# Design review: an antibody Fv against a DUF1876 protein

The target is a DUF1876 domain-containing protein from Euzebyales, possibly shown here as a single domain.

Target sequence: MAETKTWTAEVVLEETADHTDATVTLRTGDAECTARGAARRNPHDPNVPRIGEELATARALTELSSKLLEESAKILENHVGHPVKLTR

Starting Fv: VH: EVQLQQSGAELVKPGASVKISCKASGYTFTDYGMNWVKQSRGKSLEWIGYINPGSGGTNYNQRFKGKATLTVDKSSSTAYIQLNSLTSEDSAVYYCARQKHGIDSGMDYWGQGTSVTVSS VL: DIVMTQTTSSLSASLGDRVTISCRASQDILRLVNWYQQKPDGTVKLLLYYSFKLYSGVPSRFSGSGSGTDYSLTISNLEPEDIATYYCQQDYSSSLTFGGGTKLEIK

Predicted starting complex, target first:
Amino acid sequence: MAETKTWTAEVVLEETADHTDATVTLRTGDAECTARGAARRNPHDPNVPRIGEELATARALTELSSKLLEESAKILENHVGHPVKLTR
Amino acid sequence: EVQLQQSGAELVKPGASVKISCKASGYTFTDYGMNWVKQSRGKSLEWIGYINPGSGGTNYNQRFKGKATLTVDKSSSTAYIQLNSLTSEDSAVYYCARQKHGIDSGMDYWGQGTSVTVSS
Amino acid sequence: DIVMTQTTSSLSASLGDRVTISCRASQDILRLVNWYQQKPDGTVKLLLYYSFKLYSGVPSRFSGSGSGTDYSLTISNLEPEDIATYYCQQDYSSSLTFGGGTKLEIK
Repeated sequence: MAETKTWTAEVVLEETADHTDATVTLRTGDAECTARGAARRNPHDPNVPRIGEELATARALTELSSKLLEESAKILENHVGHPVKLTR
Repeated sequence: EVQLQQSGAELVKPGASVKISCKASGYTFTDYGMNWVKQSRGKSLEWIGYINPGSGGTNYNQRFKGKATLTVDKSSSTAYIQLNSLTSEDSAVYYCARQKHGIDSGMDYWGQGTSVTVSS
Repeated sequence: DIVMTQTTSSLSASLGDRVTISCRASQDILRLVNWYQQKPDGTVKLLLYYSFKLYSGVPSRFSGSGSGTDYSLTISNLEPEDIATYYCQQDYSSSLTFGGGTKLEIK
């Protein structure tokens, strides 16, 4: 009776000398939504790559969340015929 | 109280060199990076470079390679910038600025600035 | 190099006003931007980092926003000590660059 729909997210991490970039792609059926985040390590702090990886990913996911809200608001706008704002 | 005390104003002739000091106090000198920043009269700030006081490792703005040399003396908690082959374009105020600890980098404490005037 | 542009070089406002200073990057810098205040006597202070995070000891009337290439600093309830020049600085690249500055004067 409950119907399941699966969306998948892929996180690609790129390390450079300066920072960690995260790109998250959420596949929502025939469409996808992409967002990016970055974290710059202070050169003097301990070089623990995982810290930058997690922070950049968290920032990318936060941006993705905002884009999904914008998409939801746009869909509702089209149905109700006036601008709307959605919040978390 | 974190303080960065810079050496006094310099009046020099073209072709000379100067060495500006930046004495740090109120924190463990080798735990934080140090930046140097140039400001010509009435103009924006230009980043010159960074030095890690612990290792001595440096990273320079390409525009200042060959012009500036960054060093430290751990025993006196002092950072230095040496400027070579001075021209009138090097006339500016030079700041040292401590790198903020943690990820999201910023320059959280700045010296008072050292004026360098290059005149013929 | 990543170019940081502050198109407004000078700005006048009255005490108590809300002032917004803009900064545009030549590419997406993923909110890795800092804001500095330089007082007329040359004293420089860090105000904000990572676009919106308030540095310790900075009054809450300072706030930041933006994403992508467009960023801003807002000062609410302008006070006399806010007479200064304000600089944005990108921290995305290790070759750090500053905006041209926006000088704030109080009428």

The site spans strand residues H19, D21 and R36 to R40, loop residues D18, R41 to P46 and V48, and helical residues I51, L55, R59 and E63. Binder residues are labelled VH or VL, and unlabelled residues are the target's. Numbering is sequential along each chain.

All structures and binding outcomes here are computed, not measured. Each step modifies the current lead, initially the starting Fv, and is compared with it.

## Step 1: VL D28N + VL Y92Q

VL D28 grazes R36, while VL Y92 in CDR-L3 hydrogen-bonds to H19, D21 and R36 and packs against H19 and D21. The pair is predicted to diminish binding and is dropped. The asparagine makes no lasting contact, and the glutamine only skims the strands. Losing the tyrosine's ring and hydroxyl is a plausible cause, though the lost charge may also matter.

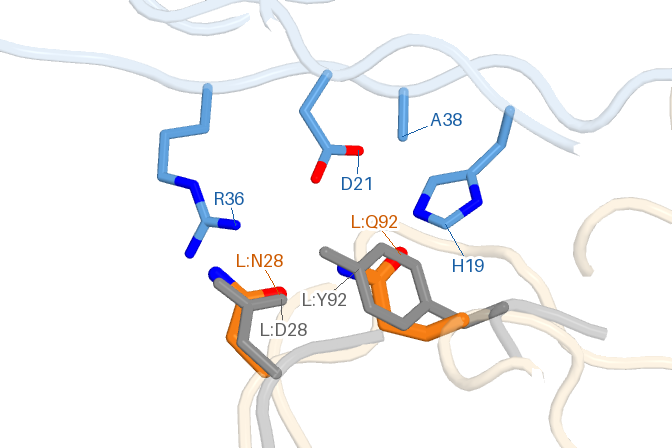
VL D28N + VL Y92Q near H19, D21, R36 and A38, with old side chains gray, new ones orange and target residues blue. These views use one predicted model apiece and draw its polar contacts as dashes; the description keeps to bonds found in a majority of the models.

## Step 2: VL L30V + VL Y92K

VL L30 lies against R36, G37 and A38, beside the patch held by VL Y92. Predicted affinity falls, so neither substitution is kept. Valine preserves the packing, while lysine forms a salt bridge with D21 but sits near the positive R36. This mixed-charge patch may suit a neutral aromatic better.

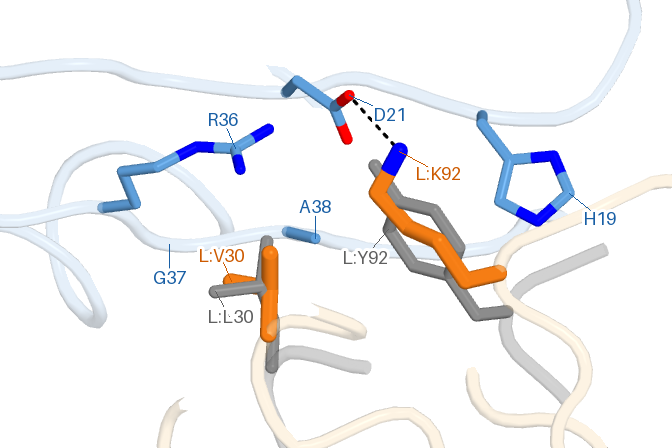
VL L30V + VL Y92K with H19, D21, R36, G37 and A38.

## Step 3: VL D91N

VL D91 holds R40 through a salt bridge, packing and a backbone hydrogen bond. Asparagine is predicted to be tolerated, and the lead stands. Only the salt bridge disappears, and new hydrogen bonds to R40 from VH D104 and VL S93 may compensate.

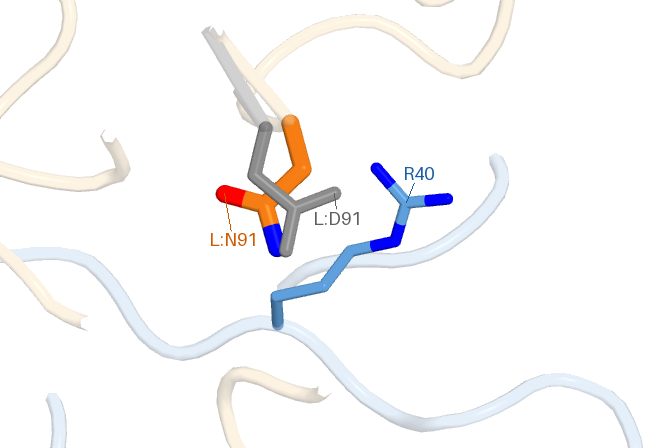
VL D91N beside R40.

## Step 4: VL L32T

VL L32 in CDR-L1 lightly touches A38, R40 and R59. With threonine the modelled interface deteriorates, and leucine stays. The shorter, polar side chain has no steady contact, and VL Y92 loses its bond to R36. Leucine probably fills space that supports its neighbours.

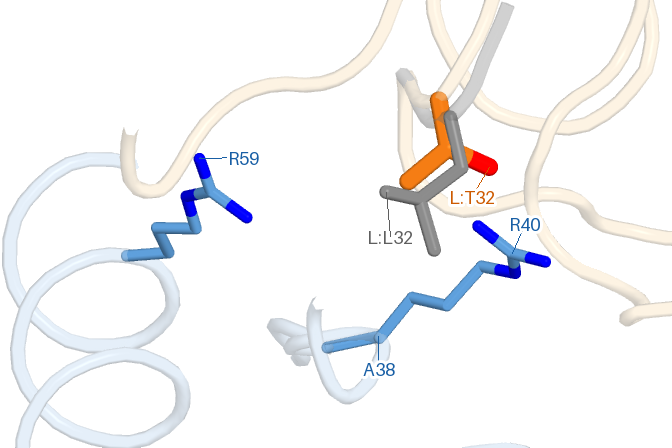
VL L32T near A38, R40 and R59.

## Step 5: VH Q99D + VL L30I

VH Q99 brushes N42, and VL L30 covers R36 to A38. Predicted affinity holds level, and the pair is not adopted. Aspartate hydrogen-bonds to N42, and isoleucine extends the packing to D21. These gains may be offset as VL Y50 and VL Y92 lose hydrogen bonds to R59 and R36, respectively.

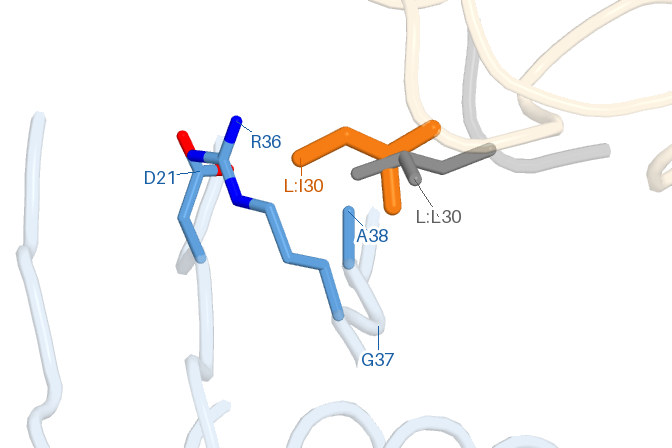
VL L30I against D21, R36, G37 and A38.

## Step 6: VH G33S + VH H101K

VH G33 sits at the edge of H44, and VH H101 in CDR-H3 hydrogen-bonds to D45. The modelled interface is about as good as before, leaving the lead in place. Serine hydrogen-bonds to H44, but lysine finds no stable partner despite the acidic D45. Gain and loss may cancel.

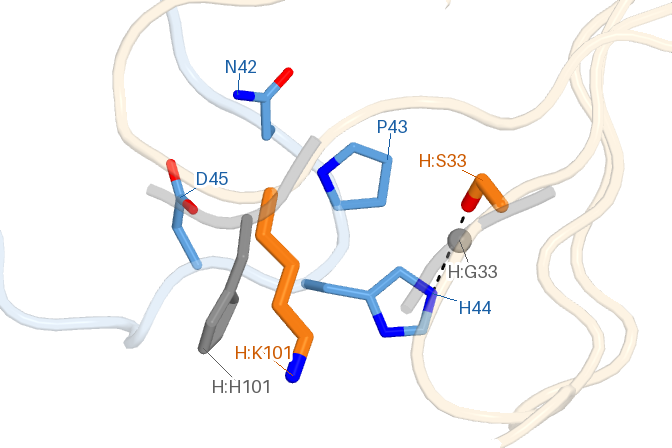
VH G33S + VH H101K along N42, P43, H44 and D45.

## Step 7: VL R31Y + VL Y92Q

VL R31 forms a salt bridge with E63, while VL Y92 spans H19, D21 and R36. This combination is predicted to be damaging and is set aside. The new tyrosine packs against E63 and hydrogen-bonds to it, while glutamine bonds only to H19. Either the lost ion pair or the thinner strand contact could be responsible.

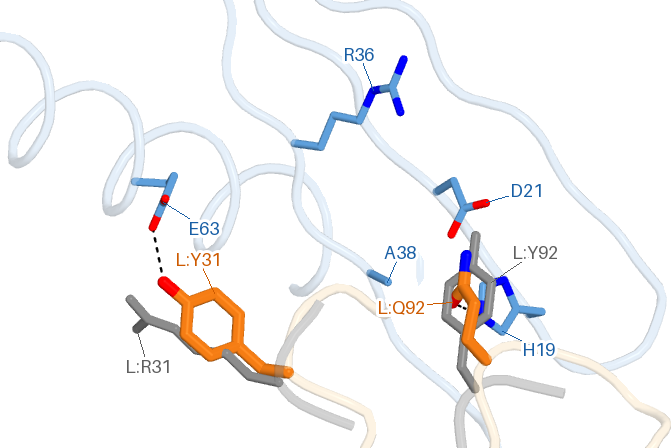
VL R31Y + VL Y92Q with H19, D21, R36, A38 and E63.

## Step 8: VH Y32F

VH Y32 in CDR-H1 makes marginal contact with H44. Predicted binding is essentially unchanged, and tyrosine remains. Phenylalanine touches H44 just as lightly, suggesting that the hydroxyl contributes little.

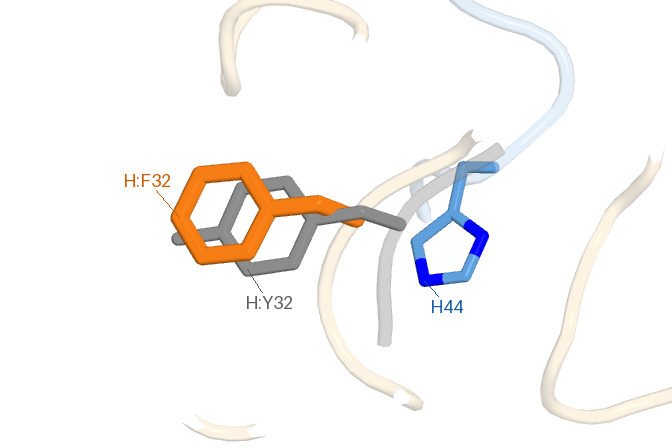
VH Y32F near H44.

## Step 9: VL L96M

VL L96 only just reaches R40. Methionine is predicted to be tolerated but is not carried forward. It makes no persistent target contact, so this position appears peripheral.

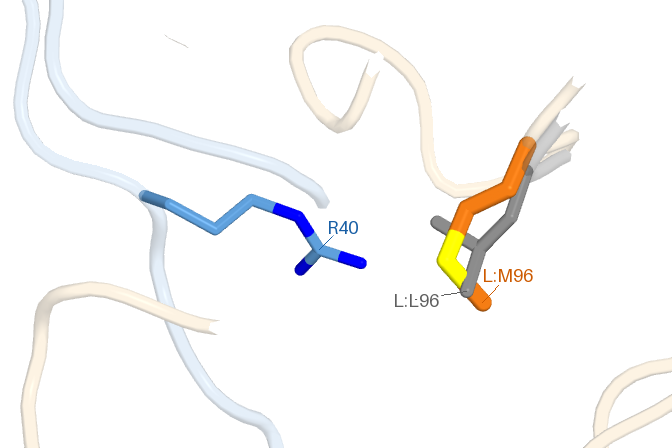
VL L96M near R40.

## Step 10: VH G102M

VH G102 in CDR-H3 offers only a backbone hydrogen bond to D45. The substitution is predicted to boost binding, and this design becomes the current lead. Methionine packs against P46, V48 and I51, probably burying nonpolar surface that glycine cannot cover. The pose also shifts: VH T30 and VH D31 release H44, while VH Y50 moves from P43 to N42 and D45.

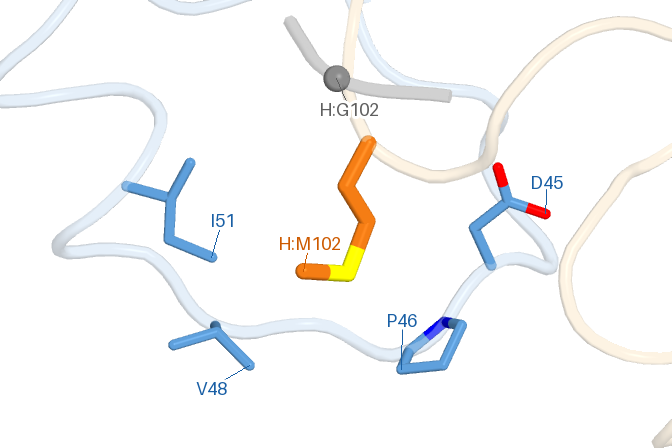
VH G102M with D45, P46, V48 and I51, the old binder laid onto the new pose.

## Step 11: VH S55N + VH H101I

VH S55 in CDR-H2 grazes H44, while VH H101 now both packs against D45 and hydrogen-bonds to it. Predicted affinity rises, and both substitutions enter the current lead. Asparagine bonds to the H44 backbone as VH N52 lets go of it, and isoleucine retains the packing on D45. A better fit around the loop is plausible, but neither substitution can be credited alone.

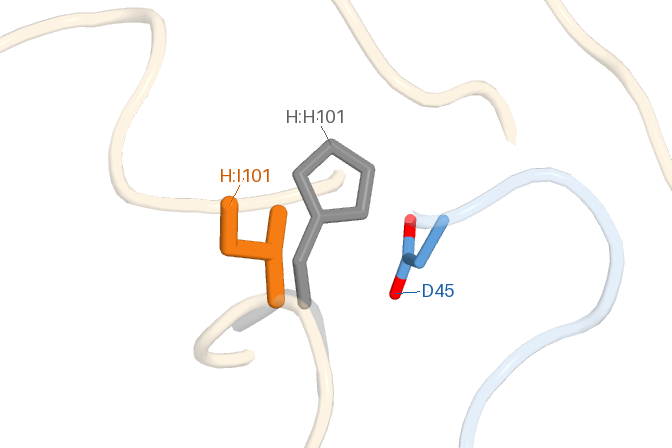
VH H101I beside D45.

## Step 12: VL Y50K

VL Y50 in CDR-L2 rests against R59. Lysine makes little difference to predicted binding, so the lead keeps tyrosine. Its aliphatic stem still packs against R59, which may make up for the proximity of like charges.

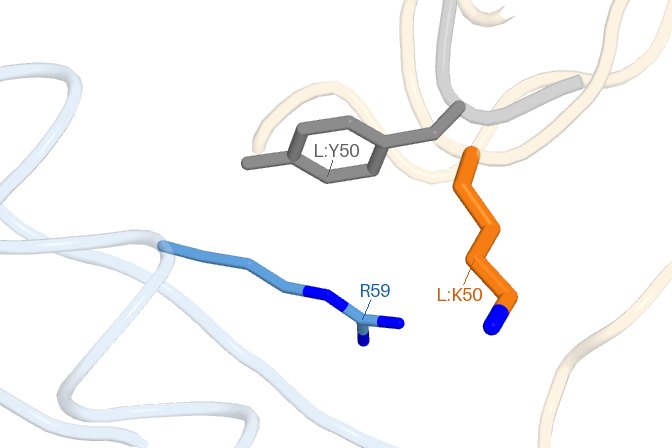
VL Y50K beside R59.

## Step 13: VH M102G

VH M102 packs against P46 and V48, and its backbone bonds to D45. Restoring glycine is predicted to diminish binding, so methionine stays. The backbone bond survives but the packing vanishes, supporting the inference that nonpolar contact is what matters here.

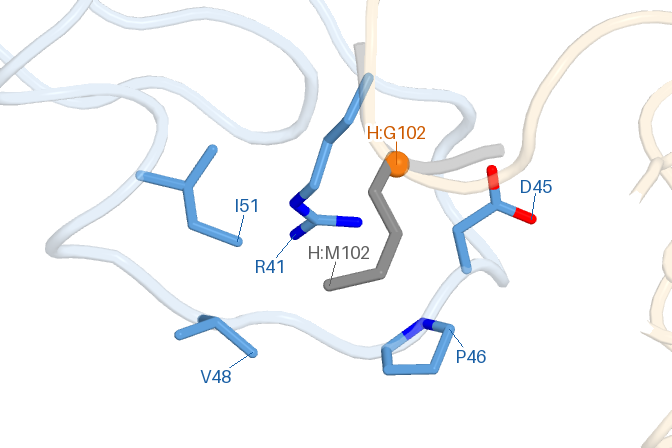
VH M102G with R41, D45, P46, V48 and I51.

## Step 14: VH I101R + VH D104Q

VH I101 packs against D45, while VH D104 packs against R40, hydrogen-bonds to its backbone and forms a salt bridge with R59. The modelled interface deteriorates sharply, and the pair is discarded. The pose shifts, arginine only skims the loop, and glutamine keeps just a backbone bond to N42. Removing an acid and adding a base near the target's arginines may be the cause, though the two effects cannot be separated.

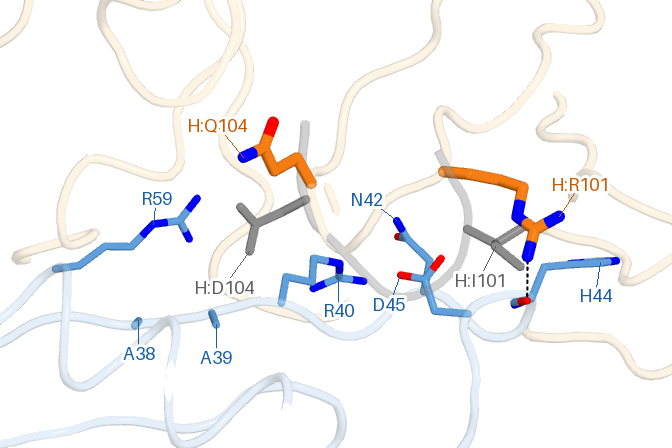
VH I101R + VH D104Q among A38, A39, R40, N42, H44, D45 and R59.

## Step 15: VH T58Q

VH T58 in CDR-H2 hydrogen-bonds to H44 through its backbone. Predicted affinity stays about the same, and threonine is retained. Glutamine makes the same bond, which presumably depends little on the side chain.

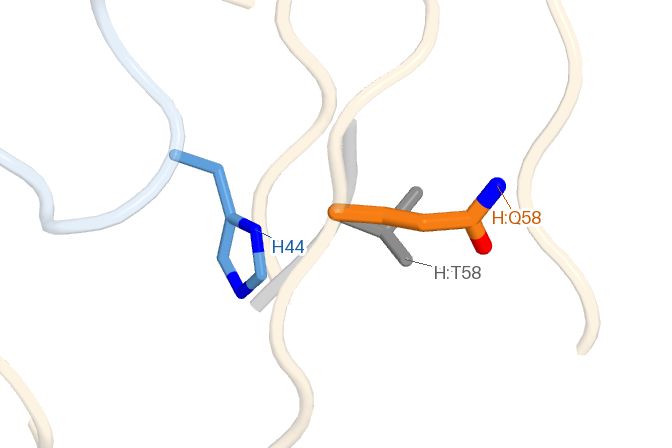
VH T58Q beside H44.

## What the target wants

The best design comes from step 11 and carries VH S55N + VH H101I + VH G102M. It is predicted to bind far better than the starting Fv, with a confidently modelled interface.

Final Fv: VH: EVQLQQSGAELVKPGASVKISCKASGYTFTDYGMNWVKQSRGKSLEWIGYINPGNGGTNYNQRFKGKATLTVDKSSSTAYIQLNSLTSEDSAVYYCARQKIMIDSGMDYWGQGTSVTVSS VL: DIVMTQTTSSLSASLGDRVTISCRASQDILRLVNWYQQKPDGTVKLLLYYSFKLYSGVPSRFSGSGSGTDYSLTISNLEPEDIATYYCQQDYSSSLTFGGGTKLEIK

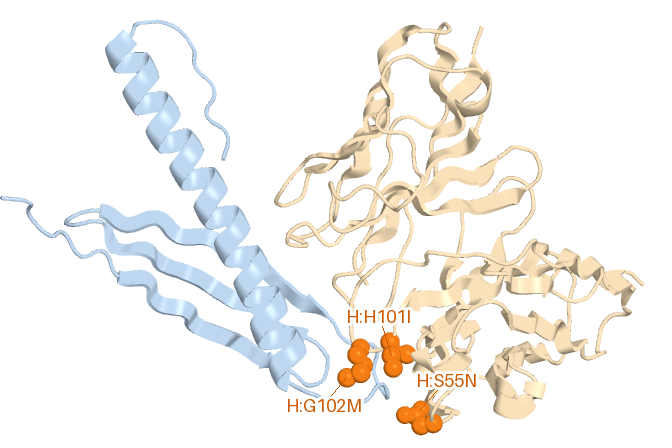
The final complex, with the target pale blue, the binder pale orange and side chains that differ from the start as orange spheres.

The predictions most clearly favor a hydrophobic side chain such as methionine at VH 102, covering P46 and V48. Around H44 and D45, they favor VH N55 together with VH I101, alongside hydrogen bonds from VH Y50 and VH N52. An acid at VH 104 appears well suited to linking R40 and R59.

On the strands, they favor leucine at VL 32 against A38, an aliphatic residue at VL 30, and tyrosine at VL 92 over H19 and D21. Every replacement of that tyrosine lowers predicted affinity, although always with a second substitution. VL R31 supplies a positive partner for E63. There appears to be more freedom at VH 32, VH 58, VL 50, VL 91 and VL 96.

The predictions argue against glycine at VH 102, threonine at VL 32, glutamine or lysine at VL 92, and especially VH I101R + VH D104Q.